Mutating a minibinder against an alphaproteobacterial globin

The target is a globin from Alphaproteobacteria: MTPDQIRLVQDSFREVVPIRAAAAALFYERLFAIDGNLRALFPVRDMTKQGAKLMASLGFVVHGLDRADTILPIVRELAKRHVGYGVEEHHYPIVGQALIETLAAGLGPAFTPAVREAWAAAYGLLASVMITAAREVQLAA

The starting binder, which is the initial template: SDEERERLRRRLRAILRRDRRELREMKRNGAGEAAIEEVELAIEALELLLDDDKFYALAFDFPAV

All structures and binding changes here are a computer model's predictions, not measurements.

1. L46->F reduces predicted binding. In the template, L46 on binder helix 2 rests against target F60, but the model cannot reliably place the mutant on the target. A rigid aromatic ring may be too bulky for a space that suits leucine.

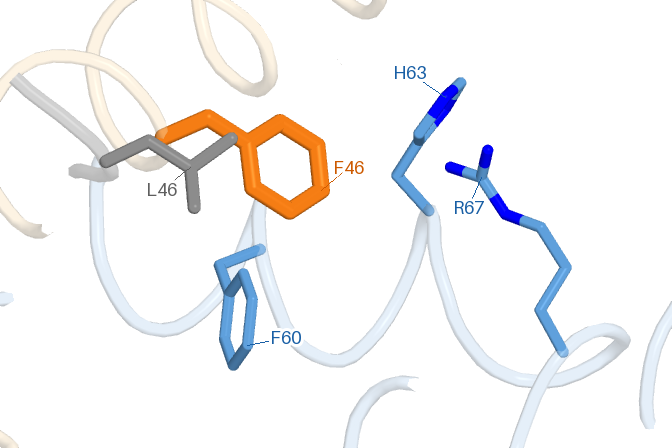
L46->F near target F60, H63 and R67, with the old side chain gray, the new one orange and target residues blue. Here and below, any dashes link polar atoms that lie close in one sampled model; the text follows the consensus of the predictions, so the two can differ.

2. R11->E + A45->V ranks worse, with no dependable docking position. Binder R11, in helix 1, lies against target P73, while A45, in helix 2, meets target A56 and F60. Reversing a charge or crowding the alanine's space could each be responsible.

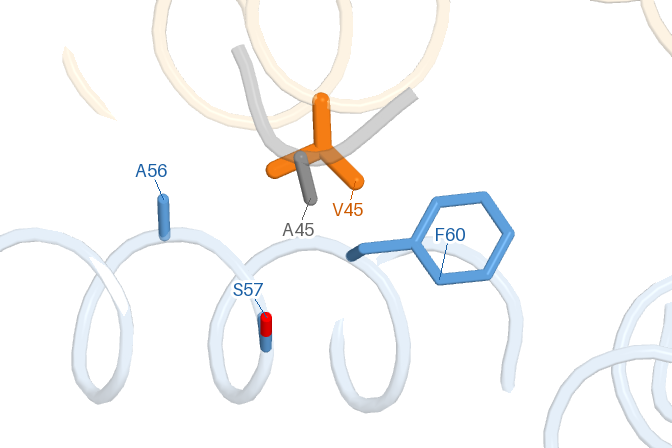
A45->V beside target A56, S57 and F60.

3. A35->V + L48->Q + D52->A is less likely to bind, by the model, and its pose is uncertain. Of these binder residues, only A35 in helix 2 steadily touches the target, at R14. The mutations at L48 and D52 could act through the binder's own fold, but the contacts cannot settle this.

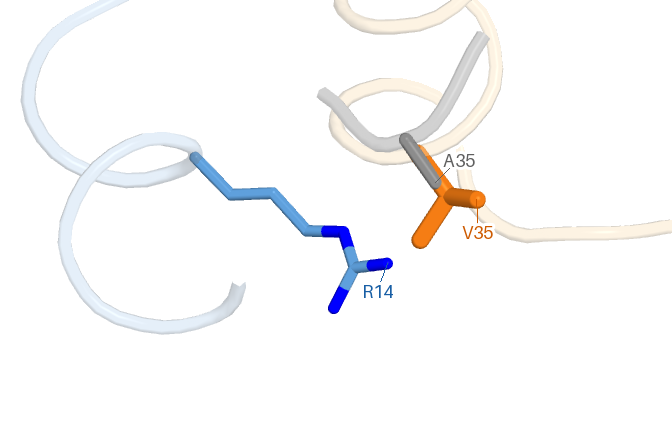
A35->V beside target R14.

4. F55->A leaves predicted binding unchanged. The ring, on binder helix 3, only grazes target L78 and R81, and alanine makes no lasting contact. A hydrogen bond between binder D61 and target Q50, made through backbone, also disappears, so neither it nor the ring seems essential. The template stays.

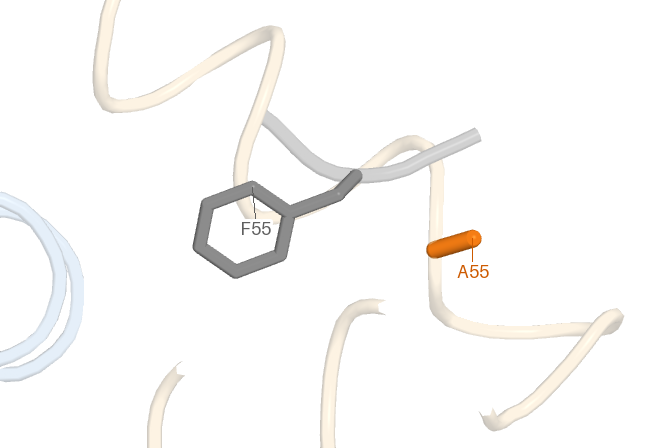
F55->A, with the old binder overlaid on the new pose and no target residue close enough to draw.

5. A45->R + A59->E + F62->R is predicted to weaken binding, and no reliable complex emerges. Binder A45 sits against target A56 and F60, A59 brushes target Y28 and L54, and F62 in the tail loop nestles among target L41, H82, Y85 and V87. Bringing charges into these largely nonpolar surroundings is probably costly, though no mutation is tested alone.

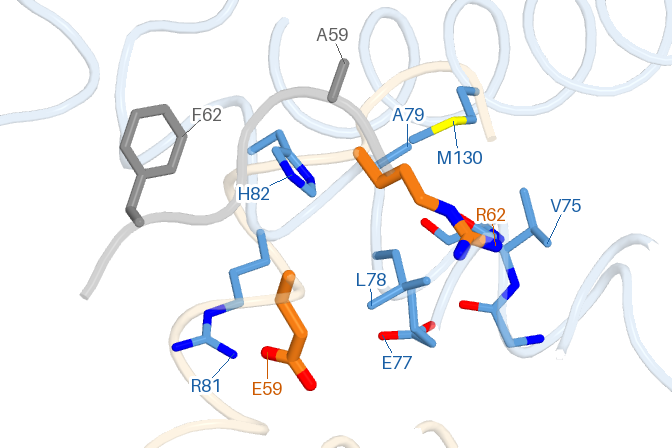
F62->R and A59->E, overlaid on the earlier design's pose, near target L78, R81, H82 and M130.

6. V39->L + A45->V + L48->F ranks below the template and cannot be docked with confidence. All enlarge side chains on binder helix 2, where V39 skims target H63 and L48 has no stable contact. Each mutant that enlarges binder A45 has fared worse, suggesting little room beside target A56 and F60, although other mutations always accompany it.

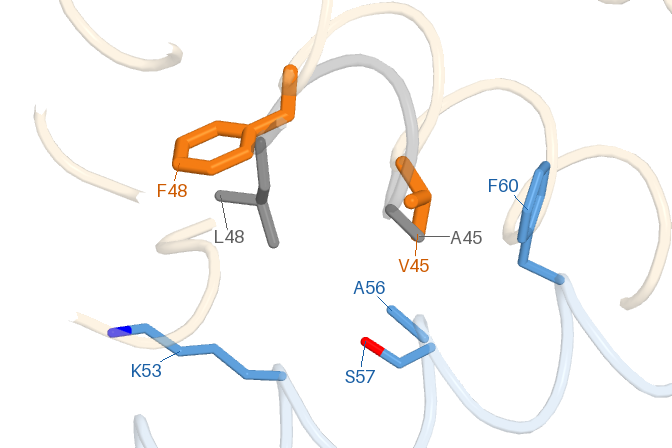
A45->V and L48->F near target K53, A56, S57 and F60.

7. L8->E makes no appreciable difference to predicted binding and is not kept. Leucine on binder helix 1 touches target I74 and E77, while glutamate retains only E77. Elsewhere, binder F55 gains contact with target Y85 and binder A57 hydrogen-bonds to target S57, while binder D19 and A35 lose target R67 and R14, respectively. These shifts may cancel out.

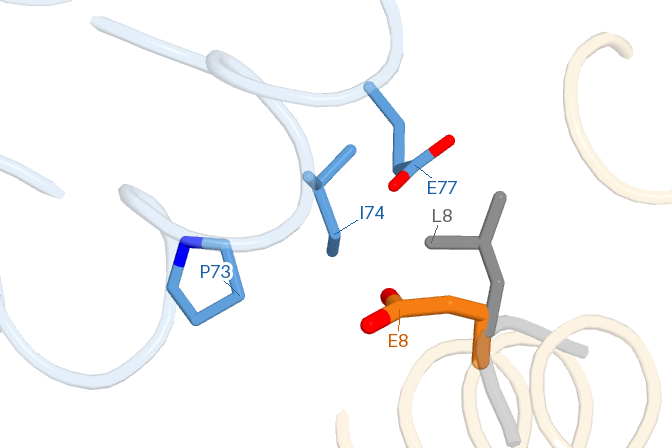
L8->E beside target P73, I74 and E77.

8. With D19->I + L41->I, predicted binding is reduced and the pose becomes unreliable. Binder D19 forms a salt bridge with target R67, and binder L41 fits among target F13, V17, R20 and A56. Isoleucine cannot pair with arginine, and its branching near the backbone may fit the leucine site poorly. Mutant 7 tolerates losing the bridge, which casts some suspicion on position 41.

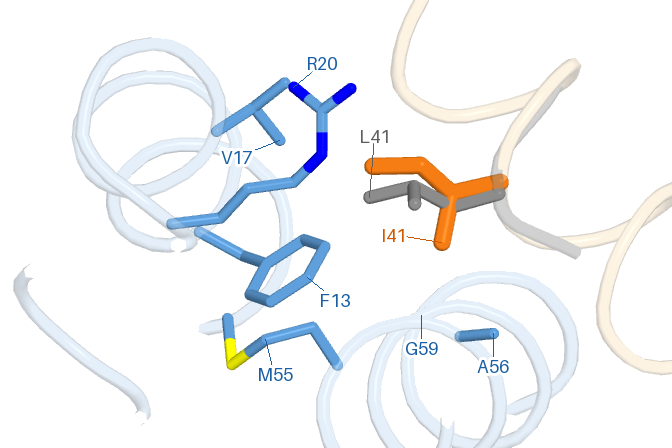
L41->I among target F13, V17, R20 and A56.

9. F55->T + D61->V + F62->W ranks level with the template and is not adopted. Binder position 55 remains peripheral. Valine at 61 gives up the aspartate's contacts with target Q50 and K53, only brushing L54 and S57. Tryptophan leaves the phenylalanine's site for target V95, and binder L49 gains target L78. The tail appears to have alternative arrangements of similar merit.

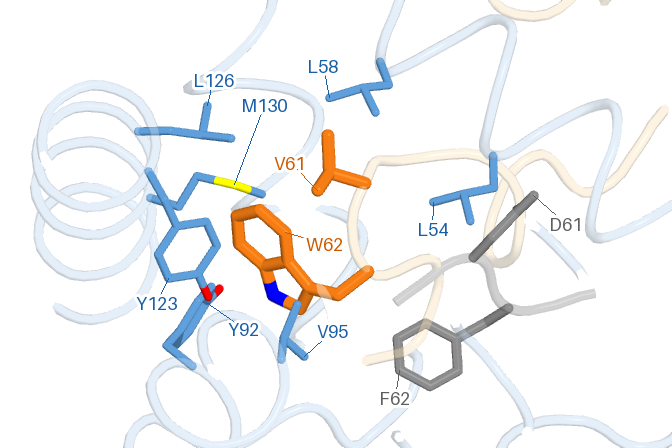
F62->W and D61->V, with the old binder overlaid on the new pose, near target L54, Y92, V95 and M130.

10. D61->P improves predicted binding, and the mutant becomes the template. In the binder's tail, aspartate lies against target K53 and hydrogen-bonds through backbone with Q50. Proline touches target Y28, F42, Q50, L54 and H82 only lightly, so contacts alone do not explain the gain. Its ring restricts the backbone and may hold the tail in a useful shape, which the valine in mutant 9 would do less well.

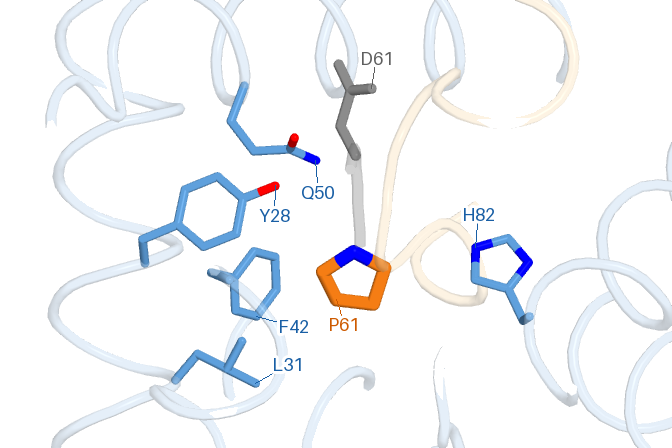
D61->P, with the old binder overlaid on the new pose, near target Y28, F42, Q50 and H82.

11. Y56->Q + A59->G + F60->L is predicted to bind less well. Binder Y56, on helix 3, packs against target R81 and hydrogen-bonds with R81 and Y85, whereas glutamine merely skims them. Glycine loses the alanine's light contacts and may loosen the helix, while binder position 60 still only grazes target H82, adding Q50. Losing tyrosine is a plausible but unproven cause.

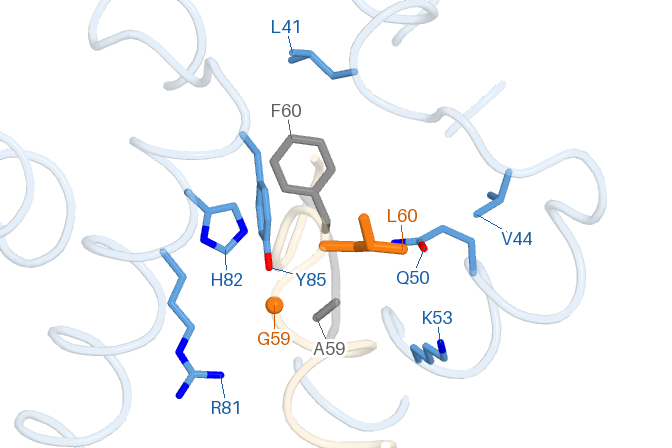
F60->L and A59->G near target Q50, K53, H82 and Y85.

12. For V65->Y, predicted binding stays about the same, and the template is retained. Neither side chain at the binder's C-terminus holds a steady contact with the target, so the added ring apparently has little to contribute.

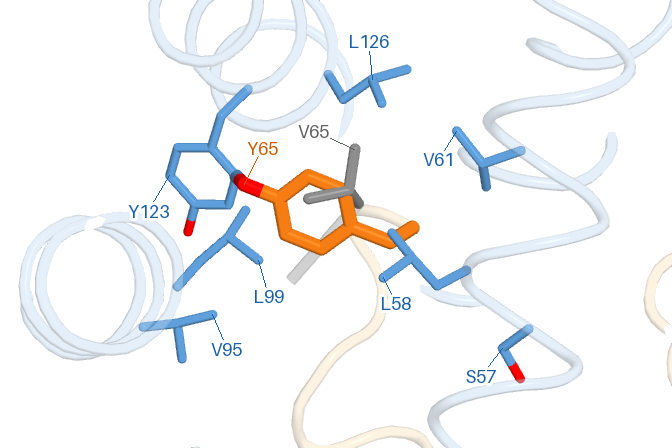
V65->Y, with target S57, L58, V61 and V95 drawn.

13. A34->Q + A42->I ranks worse. On binder helix 2, glutamine keeps the alanine's contact with target R14, adds a hydrogen bond to its backbone and reaches P18. Isoleucine still meets target H63, and binder L49 gains target F60 and I74. However, binder L8 loses target E77, and binder R11 loses target P73 and I74. The larger side chains may shift the binder at the expense of helix 1.

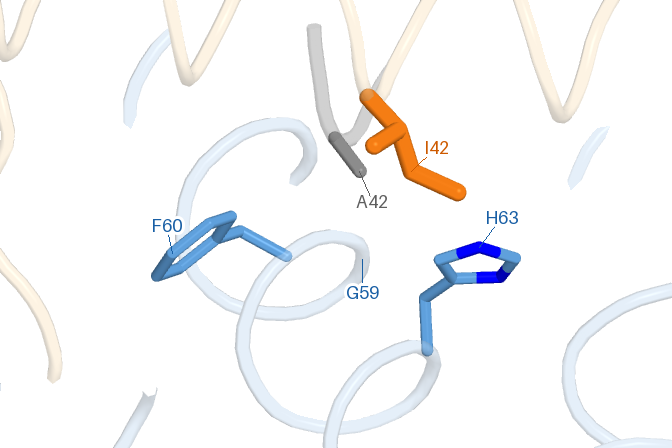
A42->I beside target G59, F60 and H63.

14. F60->R lowers predicted binding. This binder tail residue trades a glancing contact with target H82 for packing against Y85, and binder A59 gains a backbone hydrogen bond with target H82. These additions do not explain the decline. Since the leucine in mutant 11 also accompanies a loss, the position may prefer an aromatic ring.

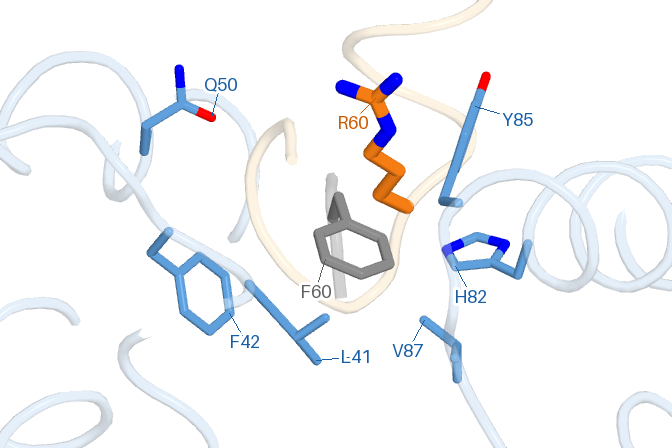
F60->R near target Q50, H82, Y85 and V87.

15. E4->R + L49->M greatly improves predicted binding, and both mutations enter the template. Glutamate on binder helix 1 has no lasting target contact, but arginine lies against target E77 and forms a salt bridge with it. On helix 2, leucine touches target L78, whereas flexible methionine reaches target F60 and I74. Charge pairing and a better hydrophobic fit could both help, and their shares cannot be separated.

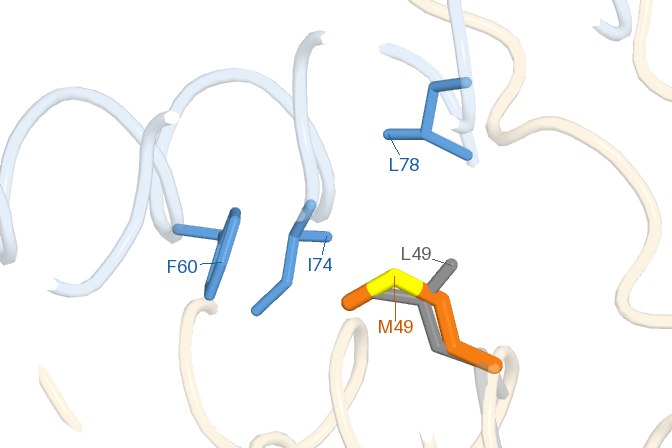
L49->M among target F60, I74 and L78.

16. R11->I + D19->Y makes binding less likely, by the model. Isoleucine keeps binder R11's packing against target P73 and I74 but cannot make its hydrogen bond to the backbone of target T70. Tyrosine trades binder D19's salt bridge with target R67 for contact with H63. Binder V39 also gains target H63, while binder R18 loses target R67. Packing seems a poor substitute for the polar links of helix 1.

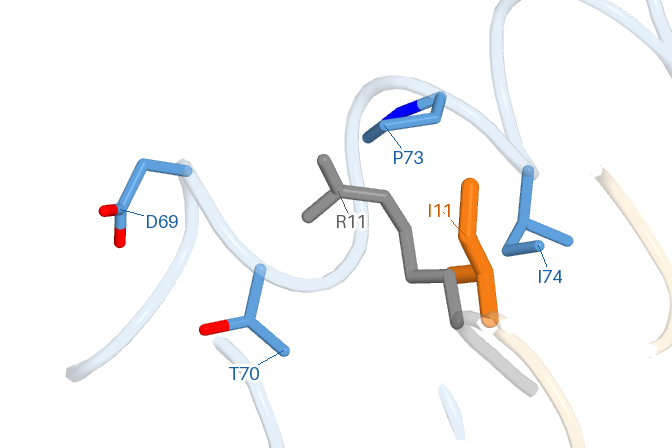
R11->I beside target D69, T70, P73 and I74.

17. L8->V + E38->L + P63->Y is predicted to strengthen binding and is carried forward. Valine at binder position 8 keeps target E77 but loses I74. Leucine at 38 gives up a salt bridge with target R14 and packs against F13, R14 and G59, while binder A35 and L41 lose target R14 and F13, respectively. In the tail, proline's contacts with target L41 and F42 give way to backbone hydrogen bonds linking binder Y63 and A64 with target Q50. Either the new packing or the rearranged tail could account for the gain.

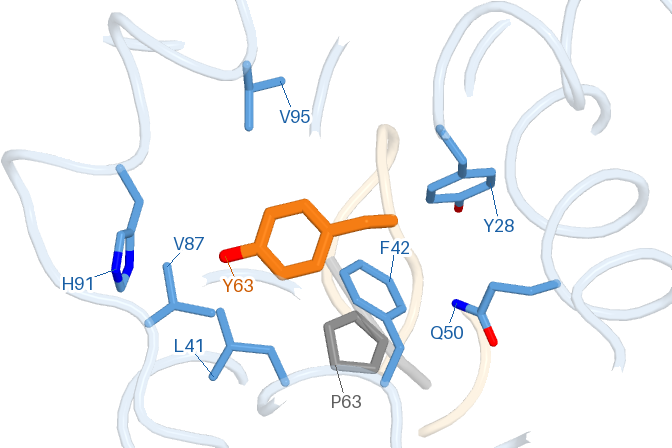
P63->Y, with the old binder overlaid on the new pose, near target Y28, L41, F42 and Q50.

The best design overall carries E4->R + L8->V + E38->L + L49->M + D61->P + P63->Y. It ranks far above the starting binder and has a confidently predicted interface: SDERRERVRRRLRAILRRDRRELREMKRNGAGEAAIELVELAIEALELMLDDDKFYALAFPFYAV

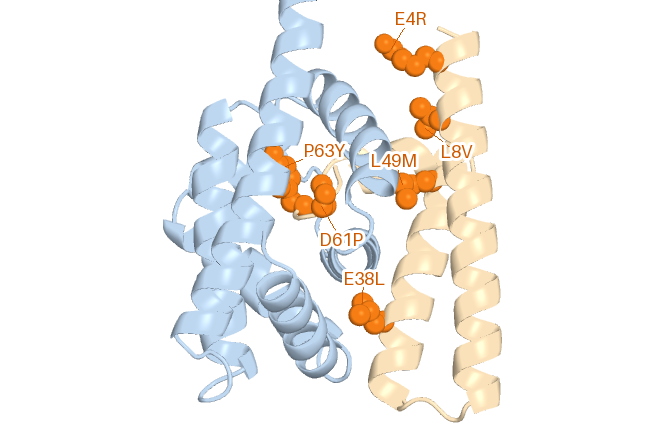
The final complex, with the target pale blue, the binder pale orange and side chains that differ from the start shown as orange spheres.

Against this globin, the predictions favor a mainly nonpolar binder helix 2. Binder L38 and L41 cover the patch around target F13, V17 and A56, L46 meets target F60, and M49 spans target F60, I74 and L78. Small residues appear to suit binder positions 42 and 45. Along helix 1, binder L12 and I15 pack against target I74 and T70, with polar partners around them: binder R4 for target E77, R11 for the target T70 backbone, and D19 for target R67.

Toward the binder's C-terminus, the model favors proline at 61 and aromatic residues at 56, against target R81, and at 60, which in the best design lies among target H82, Y92, V95 and M130. Binder positions 8, 55 and 65 seem tolerant. The changes to avoid are extra bulk at binder positions 42, 45 and 46, arginine at 60 or 62, and removal of the polar links at 11 and 19. Among the side-chain preferences, only those at 46, 60 and 61 rest on mutations tested singly, so the others are more tentative.